# A nanobody against a ubiquitin-like domain-containing protein

Our target was a ubiquitin-like domain-containing protein from a Candidatus Rokubacteria bacterium, with this sequence: METKHHVINIVVEVDGRNRHVRFETSPITGREIRERAGAPLTDDLTQLVHGKPSGGNIGLDDLVAIKDGDHFIALPTGTVS

The starting nanobody was: QVQLVESGGGLVQAGGSLRLSCAASGRTFDILAVGWFRQAPGKEREFVAAINWDGGSTYYADSVKGRFTISRDNAKNTVYLQMNSLKPEDTAVYYCAAVDSGRSGIITGGNFDYWGQGTQVTVSS

Numbering ran sequentially along each chain, without an antibody scheme.

The site lay mostly on the target's loops. One stretch presented Thr25, Ser26, Pro27 and Thr29, and the binder met it mainly with CDR1 and CDR2. Another ran from Asp62 through Leu63 and Ala65 to Lys67, with Ile58 and Asp70 nearby, and the binder's CDR3 lay along it.

Every structure and outcome here came from a computer model's assessment of the interface, and none was measured. Each candidate was built from the best design so far, the incumbent, and compared with it.

## CDR3 beside the target's Lys67 and Asp70

We began with Ser104Ile/Thr108Met. The binder's Ser104 had hydrogen-bonded to the target's Lys67 and Asp70, while its Thr108 had rested against target Asp62 and Leu63, hydrogen-bonding to the aspartate and the leucine's backbone. For this pair, the predicted binding verdict was strongly unfavorable. The candidate could not be placed reliably on the target. Losing both hydroxyl groups was a plausible cause, though neither edit could be blamed alone.

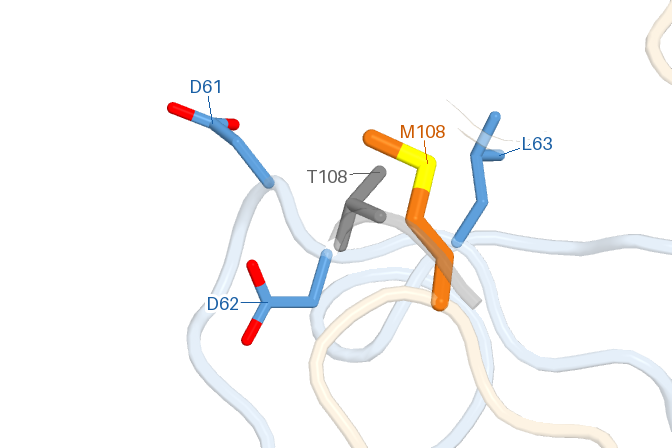
Thr108Met is shown with the old side chain gray, the new one orange, and target Asp61, Asp62 and Leu63 blue. Dashes in these pictures mark polar contacts in a single prediction; only those that persist from model to model count as bonds in the text.

Asp54Ser/Ser104Leu replaced the same serine, along with a CDR2 aspartate that had no lasting target contact. The modelled complex was likely looser than the incumbent's. Again there was no dependable structure to inspect, but leucine could not have supplied serine's hydrogen bonds to those charged partners.

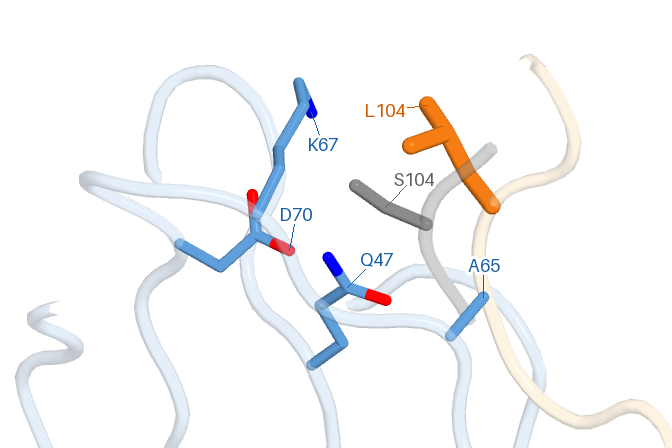
Ser104Leu is shown near target Gln47, Ala65, Lys67 and Asp70.

Leu32Ile/Ser104Pro changed the serine together with a CDR1 leucine that had leaned on target Ser26, Pro27 and Ala65. The computed call was weaker binding than the incumbent's, and the binding geometry was uncertain. Proline may have constrained CDR3 as well as removing the hydroxyl, and isoleucine's branch near the backbone may have altered the packing.

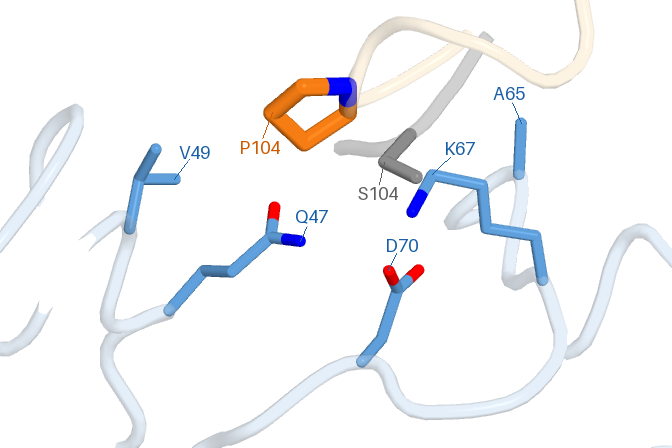
Ser104Pro is shown with target Gln47, Val49, Ala65, Lys67 and Asp70.

Leu32Tyr/Ser104Arg put an aromatic ring at that CDR1 packing position and a positive charge in place of the hydrogen-bonding serine. Set against this candidate, the incumbent was expected to remain the better binder. The new contacts could not be established. Both replacements were larger than the originals, so crowding was one possibility.

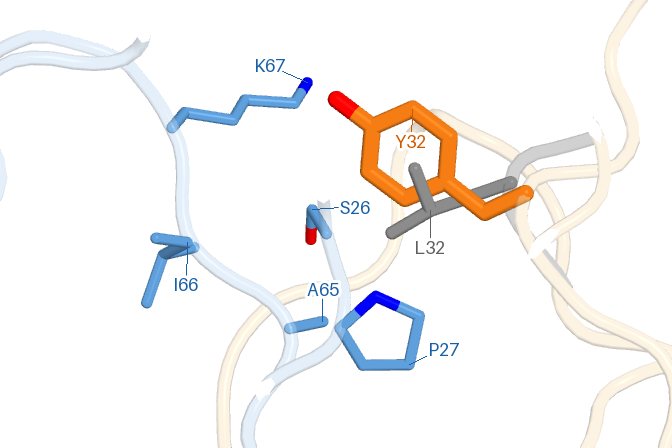
Leu32Tyr is shown beside target Ser26, Pro27, Ala65, Ile66 and Lys67.

## Around the target's Pro27 and Ala65

Ala33Val enlarged a CDR1 residue that sat against target Pro27. With valine in the binder, predicted affinity held about level, and the starting design stayed the incumbent. Valine still touched the proline, but binder Leu32 lost its packing with target Pro27 and Ala65, and binder Asn52 lost its packing with Pro27. The extra bulk seemed to displace its neighbors for no net gain.

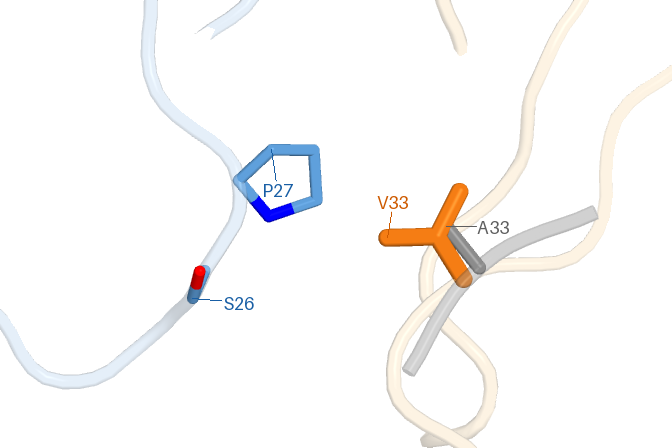
Ala33Val is shown next to target Ser26 and Pro27.

Next came Asn52Tyr/Gly105Asp. In CDR2, Asn52 had hydrogen-bonded to target Thr25 and the Ser26 backbone while touching Pro27. In CDR3, Gly105 had paired backbone to backbone with target Ala65. The predicted binding outlook was strongly negative, and no convincing arrangement of the complex emerged. Tyrosine may have been too large for asparagine's polar niche, or a side chain at position 105 may have disturbed the backbone pairing.

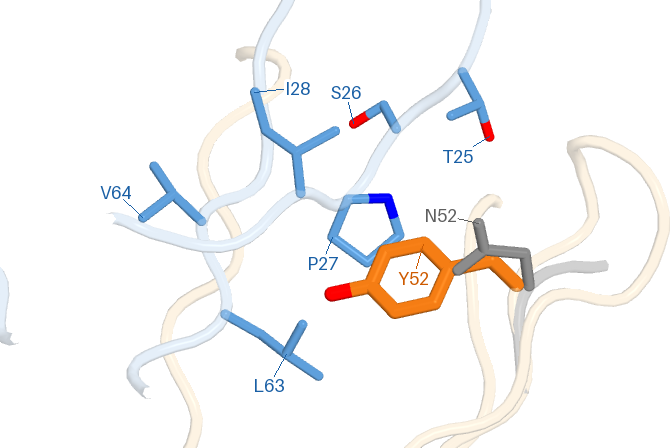
Asn52Tyr is shown with the variant laid onto the earlier design's pose, near target Thr25, Ser26, Pro27 and Leu63.

Asp54Arg/Gly102Ser involved the periphery, where binder Asp54 had no steady partner and binder Gly102 only grazed target Lys67. Here the predicted binding verdict was neutral, so the incumbent stayed. The arginine brushed target His6, and the serine remained just within reach of Lys67. Apparently neither engaged the target enough to matter, even with a charge reversed.

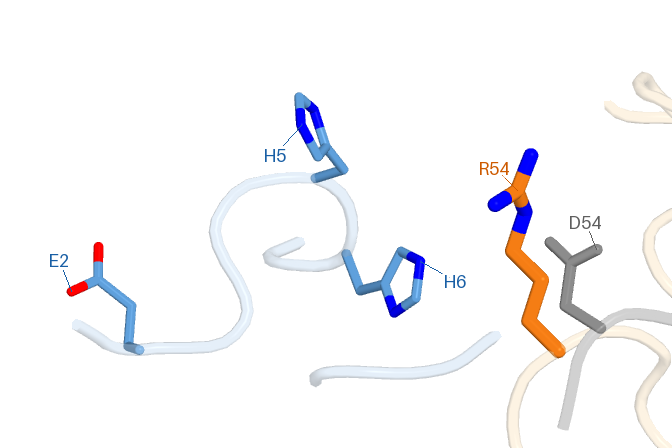
Asp54Arg is shown with target Glu2, His5 and His6.

Arg103Thr shortened a CDR3 residue that had lain against target Ala65. The modelled complex was likely tighter than the incumbent's, and the edit was carried forward. Threonine made only glancing contact with target Ala65 and Lys67, so added packing did not explain the gain. Perhaps it helped to remove a flexible, positively charged side chain from the neighborhood of that lysine.

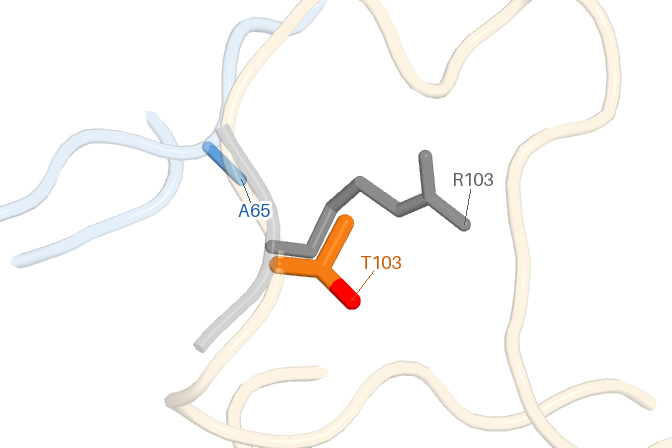
Arg103Thr is shown beside target Ala65.

Ala33Val was then tried on the new incumbent, whose alanine still rested on target Pro27. The computed call was weakened binding, and alanine stayed. Valine kept the proline contact, while binder Tyr59 shifted its packing from target Thr29 to Pro27. Hydrogen bonds also appeared from binder Asn52 to the target's Ser26 backbone and from binder Ser104 to target Lys67. These contacts did not explain the decline, but evidently an edit's effect could depend on the rest of the sequence.

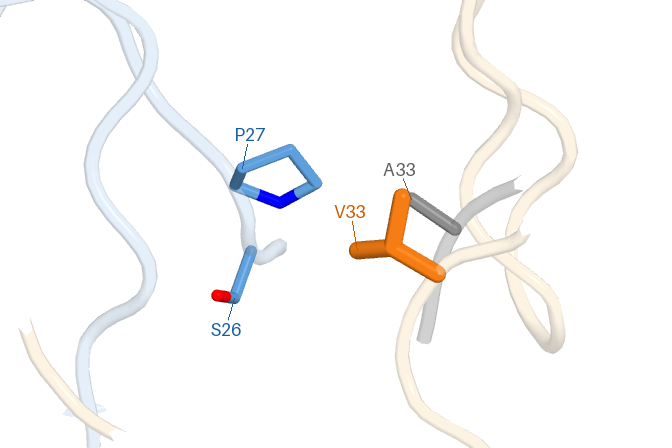
Ala33Val is shown with target Ser26 and Pro27.

Asn52Leu exchanged a CDR2 amide for a hydrocarbon of similar size. In this incumbent, the asparagine hydrogen-bonded to target Thr25 and the Pro27 backbone, and also nestled against that proline. When leucine went in, predicted affinity fell. It kept only the proline packing, and binder Phe47 lost contact with target Leu63. Because this edit came alone, it suggested that position 52 needed polar bonding as well as a suitable size.

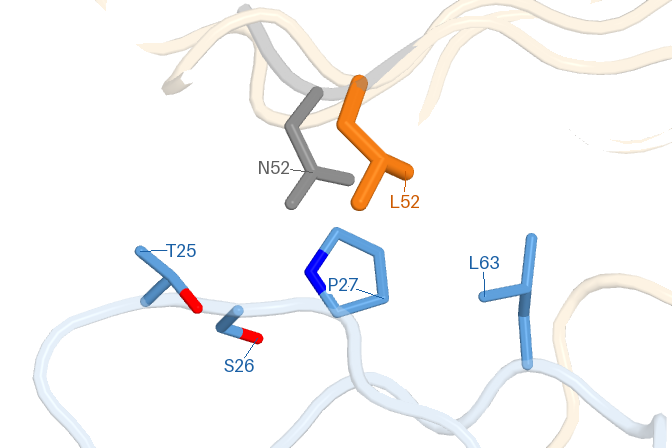
Asn52Leu is shown among target Thr25, Ser26, Pro27 and Leu63.

## CDR3 along the target's Asn57 to Ala65

Ile106Lys/Gly109Met changed two CDR3 positions. Ile106 had packed against target Ile58 and Asp62, whereas Gly109 had no regular contact. The predicted binding outlook was positive, and both edits joined the incumbent.

Lysine preserved the packing while adding a salt bridge to target Asp62 and a hydrogen bond to the target's Asn57 backbone. Its hydrocarbon stem and charged tip appeared well suited to this partly greasy, partly acidic patch. Elsewhere, binder Asn52, Asp54 and Ser101 gained hydrogen bonds, while binder Thr108 lost its bond to Asp62. Methionine found no steady partner on the target, but the edits came together, so lysine could not take sole credit.

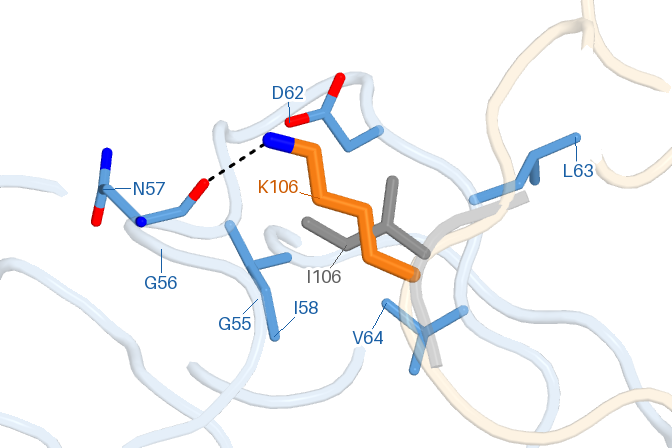
Ile106Lys is shown with target residues including Asn57, Ile58 and Asp62.

Ala50Leu/Gly105Glu enlarged a CDR2 alanine that skimmed target Leu63 and the CDR3 glycine that bonded to the target's Ala65 backbone. The modelled complex was likely far looser than the incumbent's. No trustworthy pose was found. Either larger residue might have prevented the close approach that backbone pairing required.

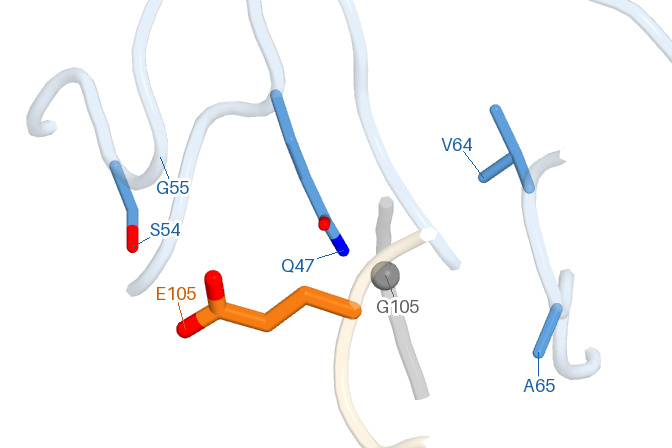
Gly105Glu is shown near target Gln47, Ser54, Gly55, Val64 and Ala65.

Met109Gly/Asn111Ser restored a CDR3 glycine and shortened a nearby asparagine. Neither outgoing residue had consistently touched the target. In this comparison, the incumbent was expected to be by far the better binder. The replacements made no steady contact either, yet the interface shifted. Binder Thr108 regained contacts with target Asp62 and Leu63, but binder Leu32 came away from target Pro27, and binder Asn52 lost its bonds to target Thr25 and the Pro27 backbone. One or both of the replaced residues may have supported the shape of CDR3, and through it the seating of the whole nanobody.

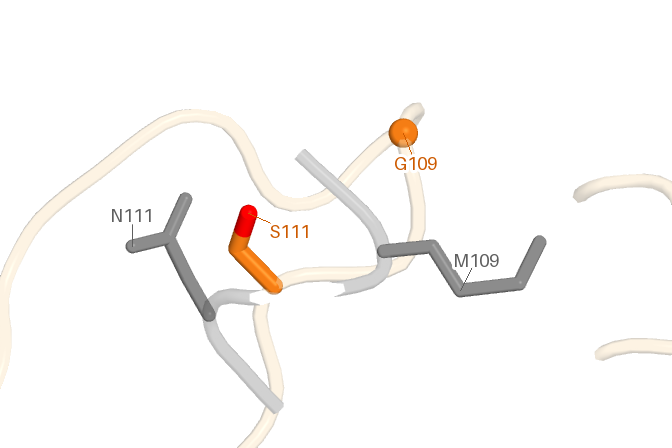
Met109Gly/Asn111Ser is shown with the old binder laid onto the new pose and no target residue close enough to draw.

Ala33Phe/Gly105Phe put aromatic rings where the binder's alanine had met target Pro27 and its glycine had paired with target Ala65. For these edits, the predicted binding verdict was heavily unfavorable. The candidate's position on the target was unresolved. A clash seemed plausible at either of these close-fitting spots.

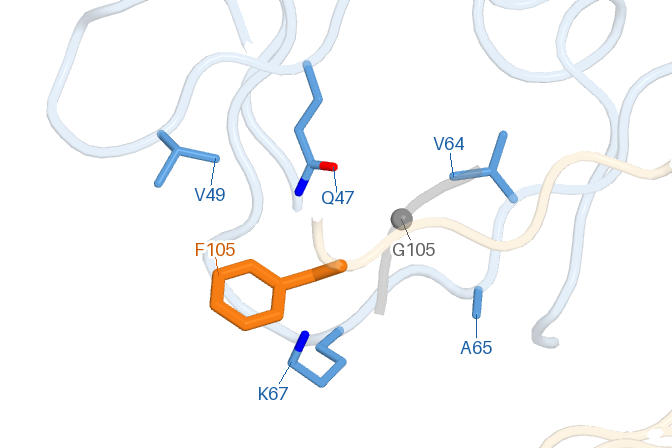
Gly105Phe is shown with target Gln47, Val49, Val64, Ala65 and Lys67.

## CDR2 beside the target's Thr25

Gly55Ala/Asp113Gly altered one residue in CDR2 and one in CDR3, neither with a persistent target contact. The computed call was improved binding, and this candidate became the incumbent. The new alanine packed against target Thr25, although hydrogen bonds were lost from binder Asp54 to that threonine and from binder Tyr59 to the target's Pro27 backbone. Binder Gly113 made no steady contact. The added methyl group may have helped, as may removing an acid from CDR3, and their contributions could not be separated.

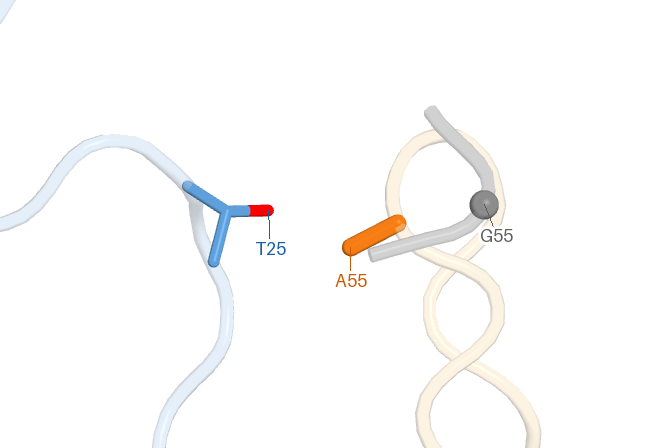
Gly55Ala is shown beside target Thr25.

Asn52Ser/Ser104Arg followed. Binder Asn52 now hydrogen-bonded to target Thr25 and the Ser26 and Pro27 backbones, besides touching the proline. Binder Ser104 by this point only grazed target Gln47, Ala65, Lys67 and Asp70. With these edits in place, predicted affinity dropped. Arginine lay against target Lys67 and formed a salt bridge with Asp70, and binder Tyr59 recovered its bond to the target backbone, but Ser52 kept only the proline packing. The new contacts may have been too little to offset the loss of asparagine's hydrogen bonds.

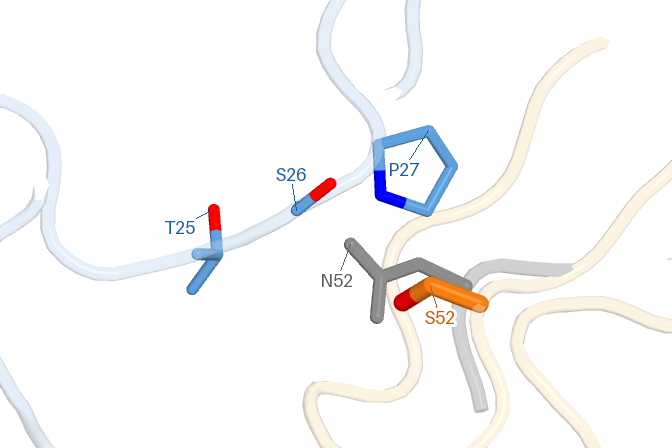
Asn52Ser is shown with target Thr25, Ser26 and Pro27.

Ala33Val/Asn52Ser changed both the binder's alanine against target Pro27 and its asparagine bonded along target Thr25 to Pro27. The predicted binding outlook was negative, so the incumbent stayed. Both new residues touched the proline, but neither hydrogen-bonded to the target. Serine was probably too short to reach asparagine's partners, though valine may have shared the blame.

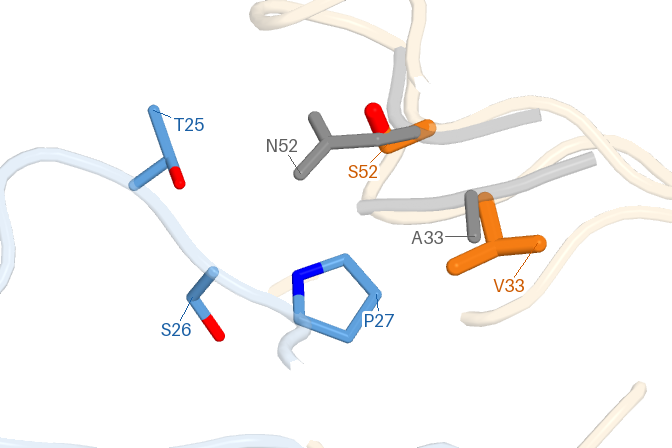
Ala33Val/Asn52Ser is shown beside target Thr25, Ser26 and Pro27.

## The whole interface

The best design overall carried Gly55Ala/Arg103Thr/Ile106Lys/Gly109Met/Asp113Gly. It was predicted to bind far better than the starting nanobody, with a confidently modelled interface.

Its sequence was: QVQLVESGGGLVQAGGSLRLSCAASGRTFDILAVGWFRQAPGKEREFVAAINWDAGSTYYADSVKGRFTISRDNAKNTVYLQMNSLKPEDTAVYYCAAVDSGTSGKITMGNFGYWGQGTQVTVSS

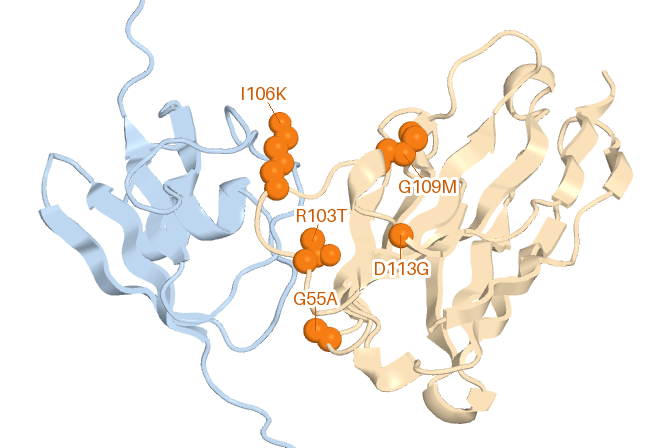
The whole final complex is shown with the target pale blue, the binder pale orange, and side chains that differ from the start as orange spheres.

So what did this target want from a binder? The predictions favored a CDR3 lying backbone to backbone with it, through binder Gly105 at target Ala65 and binder Ile107 at target Leu63. That hydrophobic isoleucine, never edited, also covered target Pro27 and Leu63 through Ala65. On either side, the predictions preferred threonine to arginine at binder position 103 and, in company with Met109, a lysine at 106 that could both pack on target Ile58 and pair with Asp62.

At the target's Thr25 to Pro27 loop, they favored the binder's hydrogen-bonding Asn52, a small Ala33 and, in company with Gly113, the modest packing of Ala55. Binder Leu32 and Tyr59 supplied aliphatic and aromatic surfaces around them.

The predictions argued against giving up the amide at binder position 52 or enlarging position 33. They also disfavored every candidate that replaced Ser104 or Gly105, most severely the glycine, although those edits always came with others. Finally, they favored keeping the binder's Met109 and Asn111 together, even though neither steadily touched the target.